Substitutions in a minibinder against primosomal replication protein N

The target was primosomal replication protein N from Pseudomonadota.

Target sequence: MNRLVLAAALVERAATRFTPAGLPALDLGLKHESEVSEDGQPRKVSMEMRAVAIGAVTQGLLPLALGSACIFAGFITSTRNGRGLLFHITSVEPDARTEPIRIDSFQ

Starting minibinder sequence: MTITYTTTNSDGEPVLVEFYFNDEGEVLAMYIIVADPDYDELDDDEFRTLRALEAEARRIAAEERRRAQ

Predicted structure:
Amino acid sequence: MNRLVLAAALVERAATRFTPAGLPALDLGLKHESEVSEDGQPRKVSMEMRAVAIGAVTQGLLPLALGSACIFAGFITSTRNGRGLLFHITSVEPDARTEPIRIDSFQ
Amino acid sequence: MTITYTTTNSDGEPVLVEFYFNDEGEVLAMYIIVADPDYDELDDDEFRTLRALEAEARRIAAEERRRAQ
């Protein structure tokens, strides 16, 4: 099983590109912040995650404004050169319980 | 309008990047032209390069549109 579910804000989106096979692809940056319990102790989590969406799932991503809070699901793998991780998004839902992250500093 | 760059991917191979803009100056699409039929993903360095090229292409397209008005 390789499944990642991540609540995050969409903080970066490159222009739509097309794979050699002609599929639409979006290269994305995500920002996650939360507090979780680890062995009964609170731990604050903050991270940026690079992601890609290929194919039909791009249709749900294109209308999102930067800063939109969503629940992303998919799988994670190493990048081609083996020096990083890449989150392949296969589904997206709005995160109705979370306000969008303010992104004035990104624009 | 089309703005085109030649750059090098992480494997040292030449790559052609094309940005297509509509008449309002918005980017419609980007194409990465490579020989490898399995070039679906970008590594982190390639992603950063792409973002820099897109930003420069947007500046050029905005200046060109303003000059043509």
């Amino acid at each position: 099983m390789n499944r990642l579910v991540l609540a995050a804000a969409l903080v970066e989106r490159a222009a739509t590109r097309f794979t050699p096979a002609g599929l639409p692809a979006l290269d994305l940056g995500l920002k996650h912040e939360s507090e979780v319990s680890e062995d009964g102790q609170p731990r604050k989590v903050s991270m940026e995650m690079r992601a890609v969406a290929i194919g039909a799932v791009t249709q749900g991503l294109l209308p999102l404004a930067l800063g939109s809070a969503c629940i992303f699901a998919g799988f994670i793998t190493s990048t081609r050169n083996g020096r990083g991780l890449l989150f392949h998004i296969t589904s997206v839902e709005p995160d109705a319980r979370t306000e969008p992250i303010r992104i004035d500093s990104f624009q | 309008m089309t703005i085109t760059y030649t750059t090098t991917n992480s494997d040292g191979e030449p790559v052609l990047v094309e940005f297509y803009f509509n008449d309002e100056g918005e980017v419609l699409a980007m194409y990465i032209i490579v020989a490898d039929p399995d070039y679906d993903e970008l590594d982190d360095d390639e992603f950063r390069t792409l973002r820099a090229l897109e930003a420069e292409a947007r500046r050029i397209a905005a200046e060109e549109r303003r000059r043509a008005q």

All structures and binding outcomes here were predicted by computation, with no measurements behind them.

The first mutant, E41F with L42N, was predicted to be strongly deleterious relative to the starting design, which served as the reference. In the binder's loop, Glu41 had rested against target Leu86 and hydrogen-bonded to His88, while Leu42 had contacted target Asp27 and Arg50. Phe41 made only a backbone hydrogen bond to target Arg17, and Asn42 moved to Leu86, suggesting a rearranged loop.

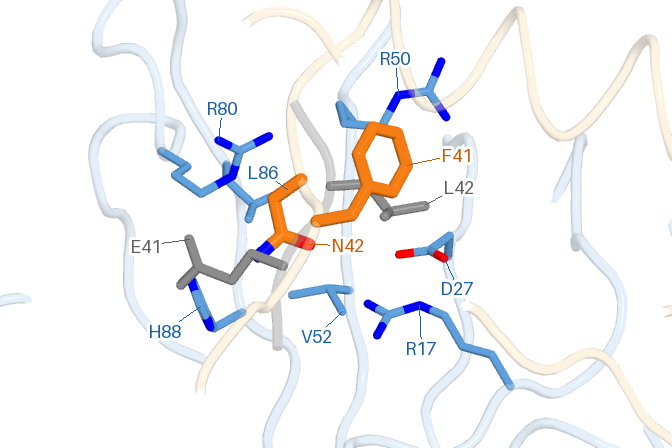
E41F and L42N are shown with old side chains in gray, new ones in orange, and target residues, including Arg17, Asp27, Leu86 and His88, in blue. In every panel, a dashed line is a polar contact in that particular model; the description keeps to bonds found in a majority of the models.

F47W with R51T, in the binder's helix, was also predicted to be strongly deleterious. Trp47 kept the phenylalanine's contacts with target Glu12, Asp27 and Arg50 and added target Ala14 and Leu28. Short, uncharged Thr51 lost the arginine's salt bridge to Glu12, which may have outweighed the extra packing.

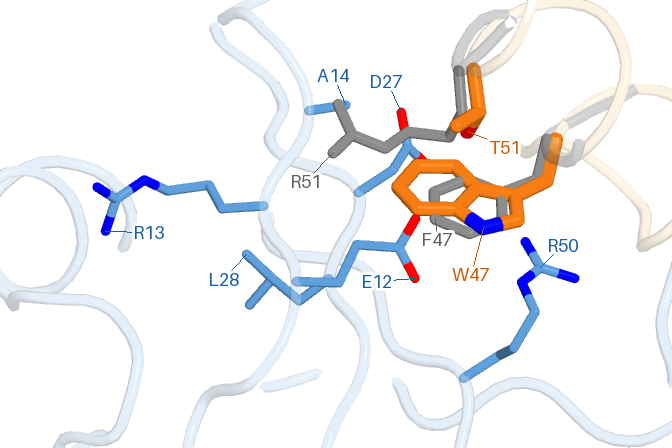
F47W and R51T are shown beside target Glu12, Ala14, Asp27 and Arg50.

For L42E with F47A, the prediction was strongly deleterious. No reliable bound structure emerged, so the new contacts were unknown. Both original side chains had leaned on target Asp27, and removing that hydrophobic cover while bringing in another acid was plausibly unfavorable.

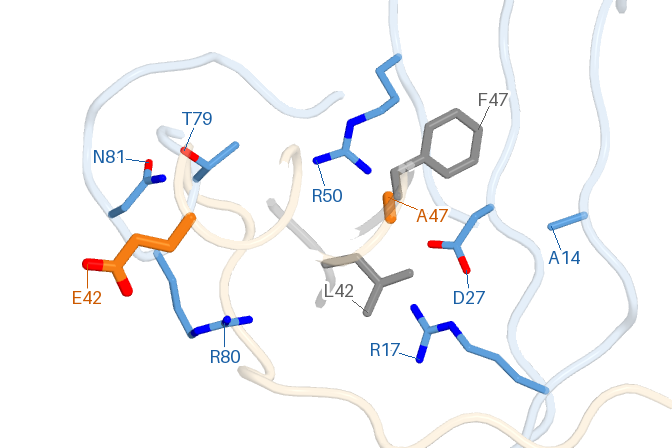
L42E and F47A are overlaid on the reference pose near target Asp27 and Arg50.

Y31W with E54D was predicted to be deleterious. On the binder's third strand, Trp31 lay against target Phe18 as the tyrosine had. In the helix, Glu54 had hydrogen-bonded to the backbone of target Ala15, whereas Asp54 held no lasting contact. It kept the charge but, one carbon shorter, probably lacked the reach.

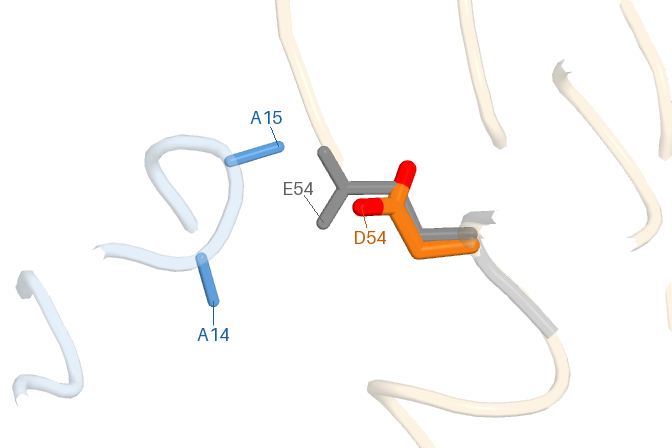
E54D is shown with target Ala14 and Ala15.

Pairing V27Q with E54W had a strongly deleterious predicted effect. Polar Gln27 only grazed target Ala15, where the strand's valine had packed. Trp54 gave up the hydrogen bond to Ala15 and settled against target Arg13 and Ala14. Its bulk may have shifted the helix, since binder Phe47 left target Glu12 and binder Arg51 left Ala14.

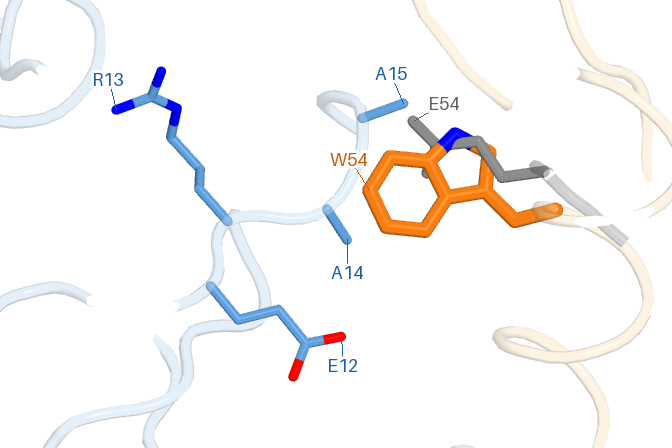
E54W appears alongside target Glu12 through Ala15.

D36T was predicted to be neutral. This binder loop residue had only brushed target Pro20, and threonine made no persistent contact, so there seemed little to lose.

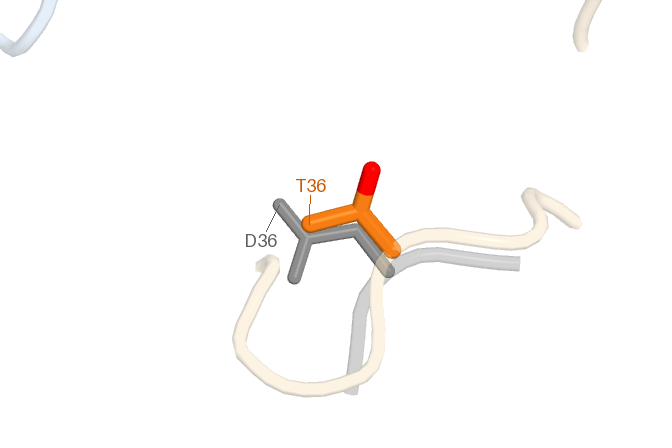
D36T is shown, with no target residue near enough to draw.

The mutant carrying P37M and D44Q was predicted to be deleterious. Loop residue Met37 lost only the proline's faint contact with target Pro20. In the helix, Gln44 gave up the aspartate's salt bridge to target Arg50, making the missing charge the likelier cause.

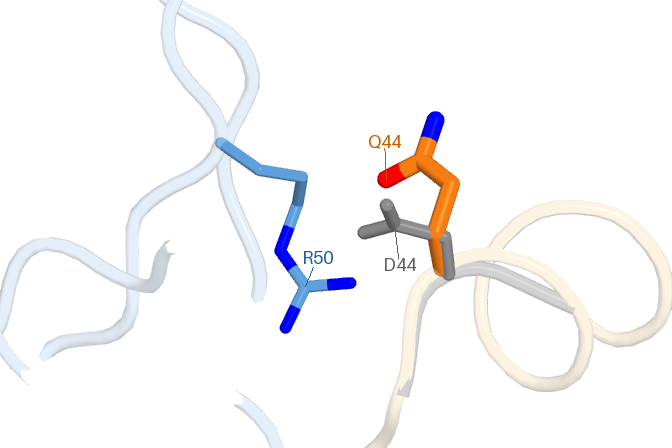
D44Q is shown next to target Arg50.

On its own, L42P was predicted to be deleterious. Proline preserved the packing against target Asp27 and the backbone hydrogen bond to Arg50. However, binder Asp40 came away from target Thr19 and binder Glu41 from target His88, suggesting that the rigid ring disturbed its loop neighbors.

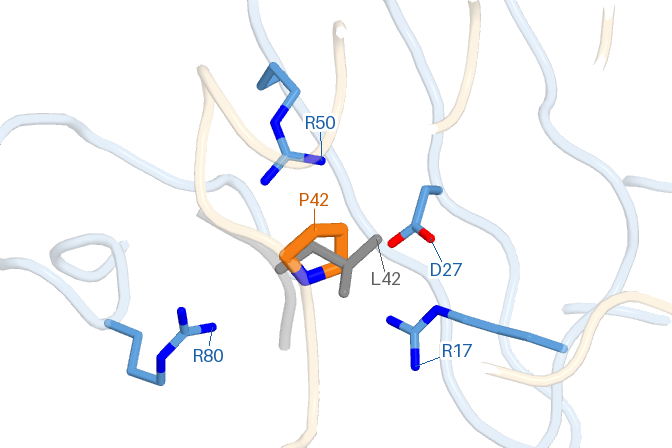
L42P is shown among target Arg17, Asp27, Arg50 and Arg80.

The prediction for Y39M was neutral. The loop's tyrosine had packed against target Arg80, while methionine only skimmed Arg80 and Arg17. That aromatic contact appeared dispensable.

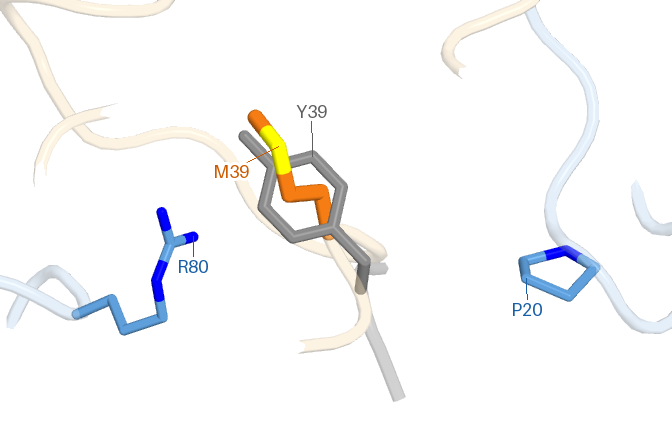
Y39M appears with target Pro20 and Arg80.

I33D with E41P was predicted to be deleterious. Asp33 gave a previously unengaged strand position a salt bridge to target Arg80, but Pro41 lost the glutamate's hydrogen bonds and most of its contact with target Leu86 and His88. The strand's backbone pairing with target Thr16 also slipped from binder Met30 to Ala29. The new attraction apparently could not offset these disruptions.

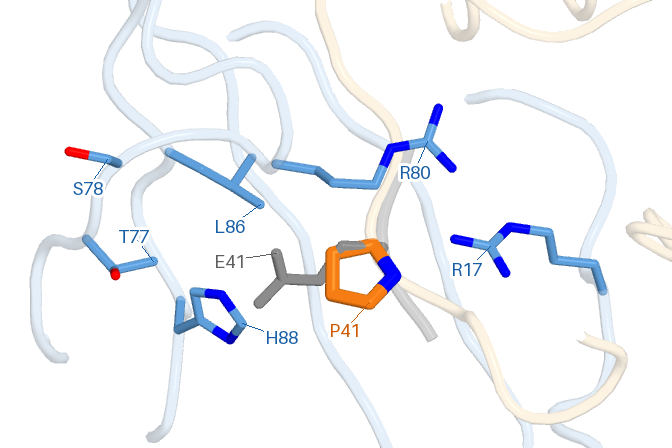
E41P is shown near target Arg17, Arg80, Leu86 and His88.

M30N with D40I was predicted to be beneficial, and this mutant became the reference. In the loop, Ile40 kept the backbone hydrogen bond to target Arg17 and extended its packing from target Thr19 to the nonpolar Pro20 and Ile54. Asn30 surrendered the methionine's contacts with target Ala15, Thr16 and Arg17. Binder Ala29 now paired with Thr16, and binder Leu28 replaced Tyr31 against target Phe18. Either the realigned strand or the added packing could have helped.

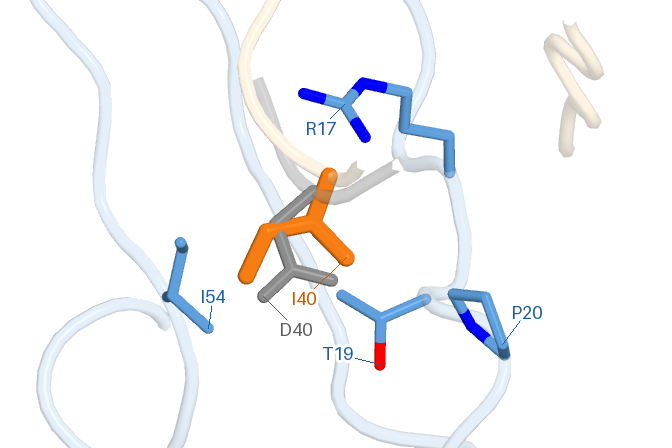
D40I is shown with target Arg17, Thr19, Pro20 and Ile54.

Against this reference, I40N with E41H was predicted to be deleterious. Polar Asn40 lost target Pro20 and Ile54. His41 retained target Leu86 and His88 and added Val52, Ile54 and a backbone hydrogen bond to Arg80, so the contacts alone did not explain the decline.

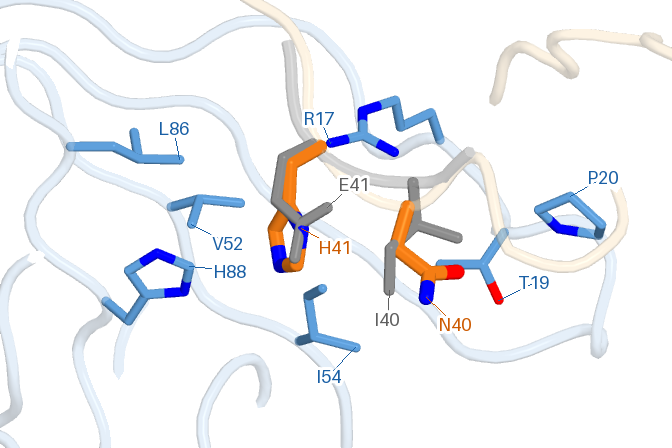
I40N and E41H are shown near target Thr19, Pro20, Ile54 and His88.

The single substitution L50F was predicted to be beneficial and was carried into the reference. The helix's leucine had scarcely reached target Ala14 and Asp27, whereas phenylalanine packed against Ala14 and Arg17. The larger, flat ring probably filled a gap. Binder Ala29 also gained a backbone hydrogen bond with target Phe18.

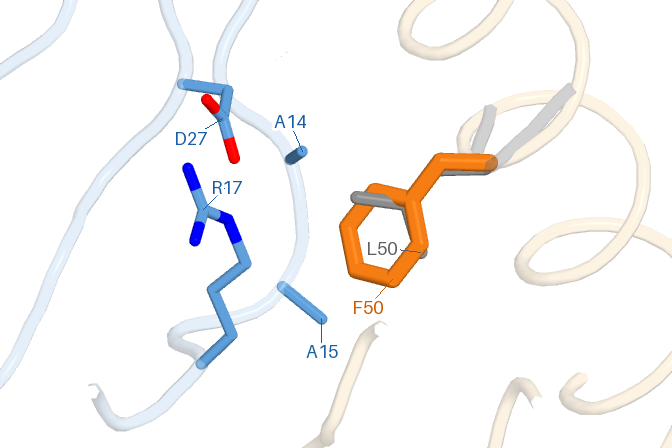
L50F appears beside target Ala14, Ala15, Arg17 and Asp27.

Together, I33V and E64L were predicted to be neutral and were not kept. Val33 lost only a glancing contact between the strand and target Arg80, and helix position 64 made no stable contact with either side chain.

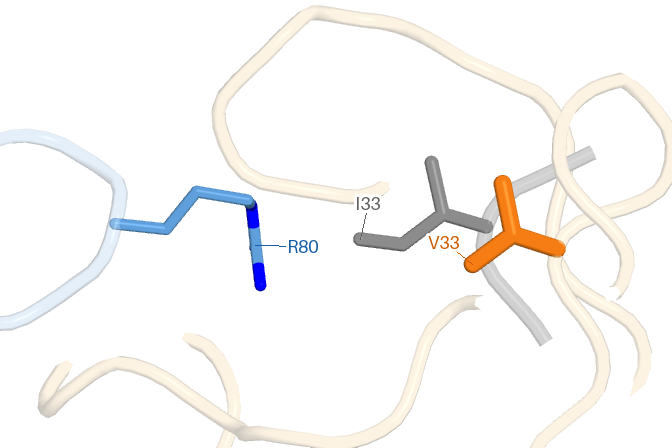
I33V is shown with target Arg80.

L28V with I33V was predicted to be strongly deleterious. Binder Leu28 had packed against target Thr16 and Phe18, which the shorter valine hardly reached. Salt bridges from binder Asp11 to target Arg83 and from binder Glu13 to target Arg80 also broke, with Asp11 switching to Arg80. Since I33V had been tolerated in the preceding pair, L28V was the likelier cause.

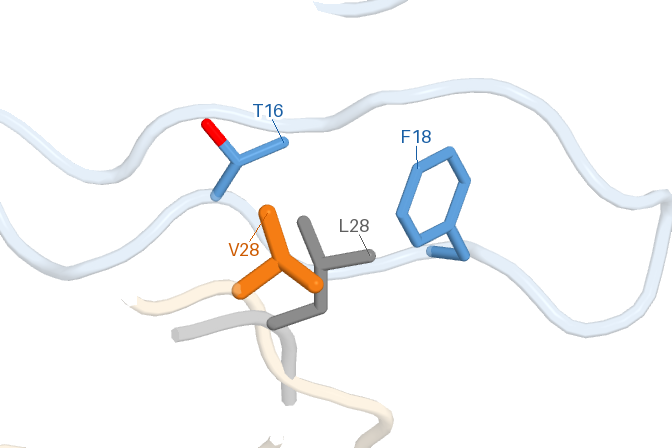
L28V is shown beside target Thr16 and Phe18.

For L28E with E64L, the predicted effect was again strongly deleterious. Glu28 lost target Phe18 and only grazed Thr16, while Leu64 stayed out of the interface. Backbone pairing with Thr16 moved from binder Ala29 to Asn30 and the same salt bridges broke, suggesting that the strand had slipped.

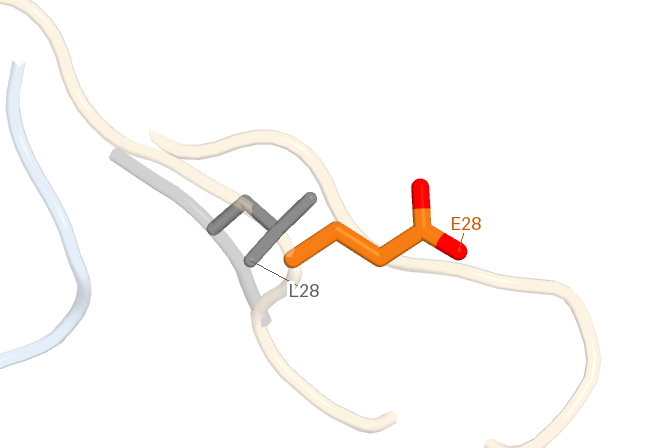
L28E is shown with the reference binder overlaid on the new pose and no target residue close enough to draw.

Combining L28V with R51S was likewise predicted to be strongly deleterious. Val28 lost target Phe18, and the salt bridges from binder Asp11 and Glu13 again disappeared. Small Ser51 replaced none of the arginine's contacts with target Glu12, Arg13 and Ala14. Both substitutions may have contributed.

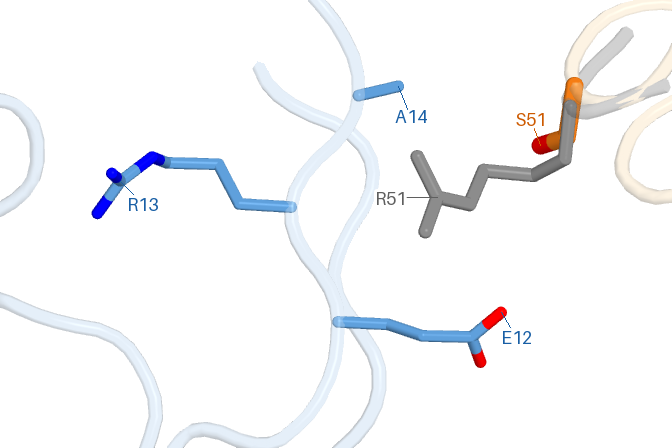
R51S is shown near target Glu12, Arg13 and Ala14.

L28E with I40D was predicted to be beneficial and became the reference. This time Glu28 lay against target Phe18, presumably through its methylene groups, and although it lost the leucine's packing with Thr16, the strand pairing and salt bridges survived. Restored Asp40 kept target Arg17 and Thr19 but lost Ile54. Added negative charge may have suited this arginine-rich surface, but the contacts did not explain the gain, and L28E had fared very differently alongside E64L.

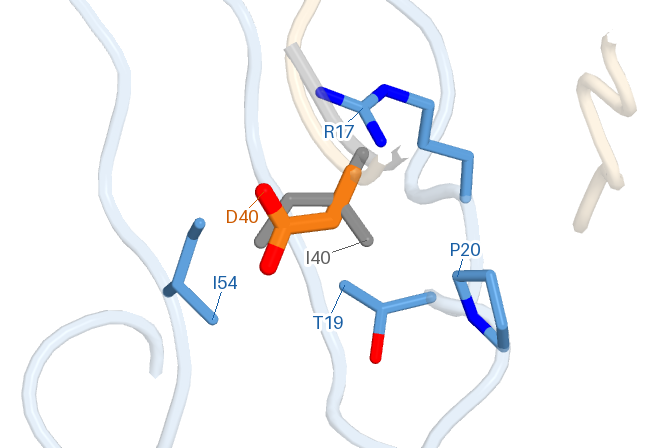
I40D appears with target Arg17, Thr19, Pro20 and Ile54.

This mutant was the best design overall. Its net substitutions, L28E, M30N and L50F, were together predicted to be strongly beneficial relative to the start, and its interface was modelled with confidence.

Final sequence: MTITYTTTNSDGEPVLVEFYFNDEGEVEANYIIVADPDYDELDDDEFRTFRALEAEARRIAAEERRRAQ

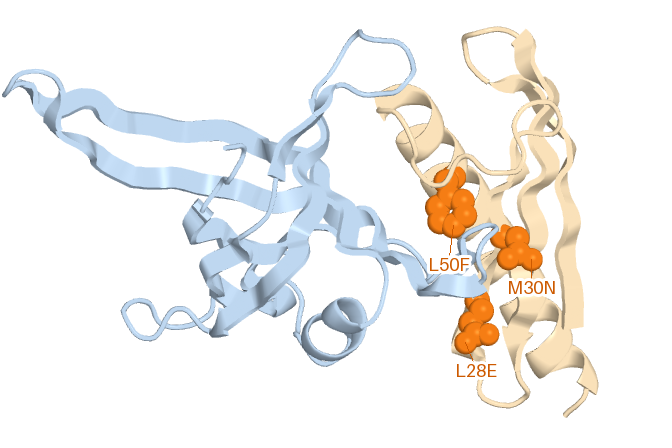
The final complex is shown with the target in pale blue, the binder in pale orange, and the L28E, M30N and L50F side chains as orange spheres.

In the binder's helix, the predictions favored an acid at 44 facing target Arg50, phenylalanines at 47 and 50 covering target Asp27 and Ala14, arginine at 51 for target Glu12, and a glutamate at 54 long enough to reach the backbone of target Ala15. Of these, only Phe50 was tested in isolation. In the loop, they favored Glu41 against target Leu86 and His88 and Leu42 against target Asp27, while position 40 could bond to target Arg17 through the backbone as either aspartate or isoleucine.

On the strand, the favored designs paired binder Ala29 with the backbone of target Thr16 and Phe18, carried Asn30, and had a side chain at 28 long enough to reach Phe18: leucine or, depending on context, glutamate. Binder positions 36 and 39 tolerated the substitutions tried. The predictions argued against proline at 41 or 42, shorter side chains at 28, 51 or 54, and giving up the helix's salt bridges and hydrogen bonds in exchange for bulk.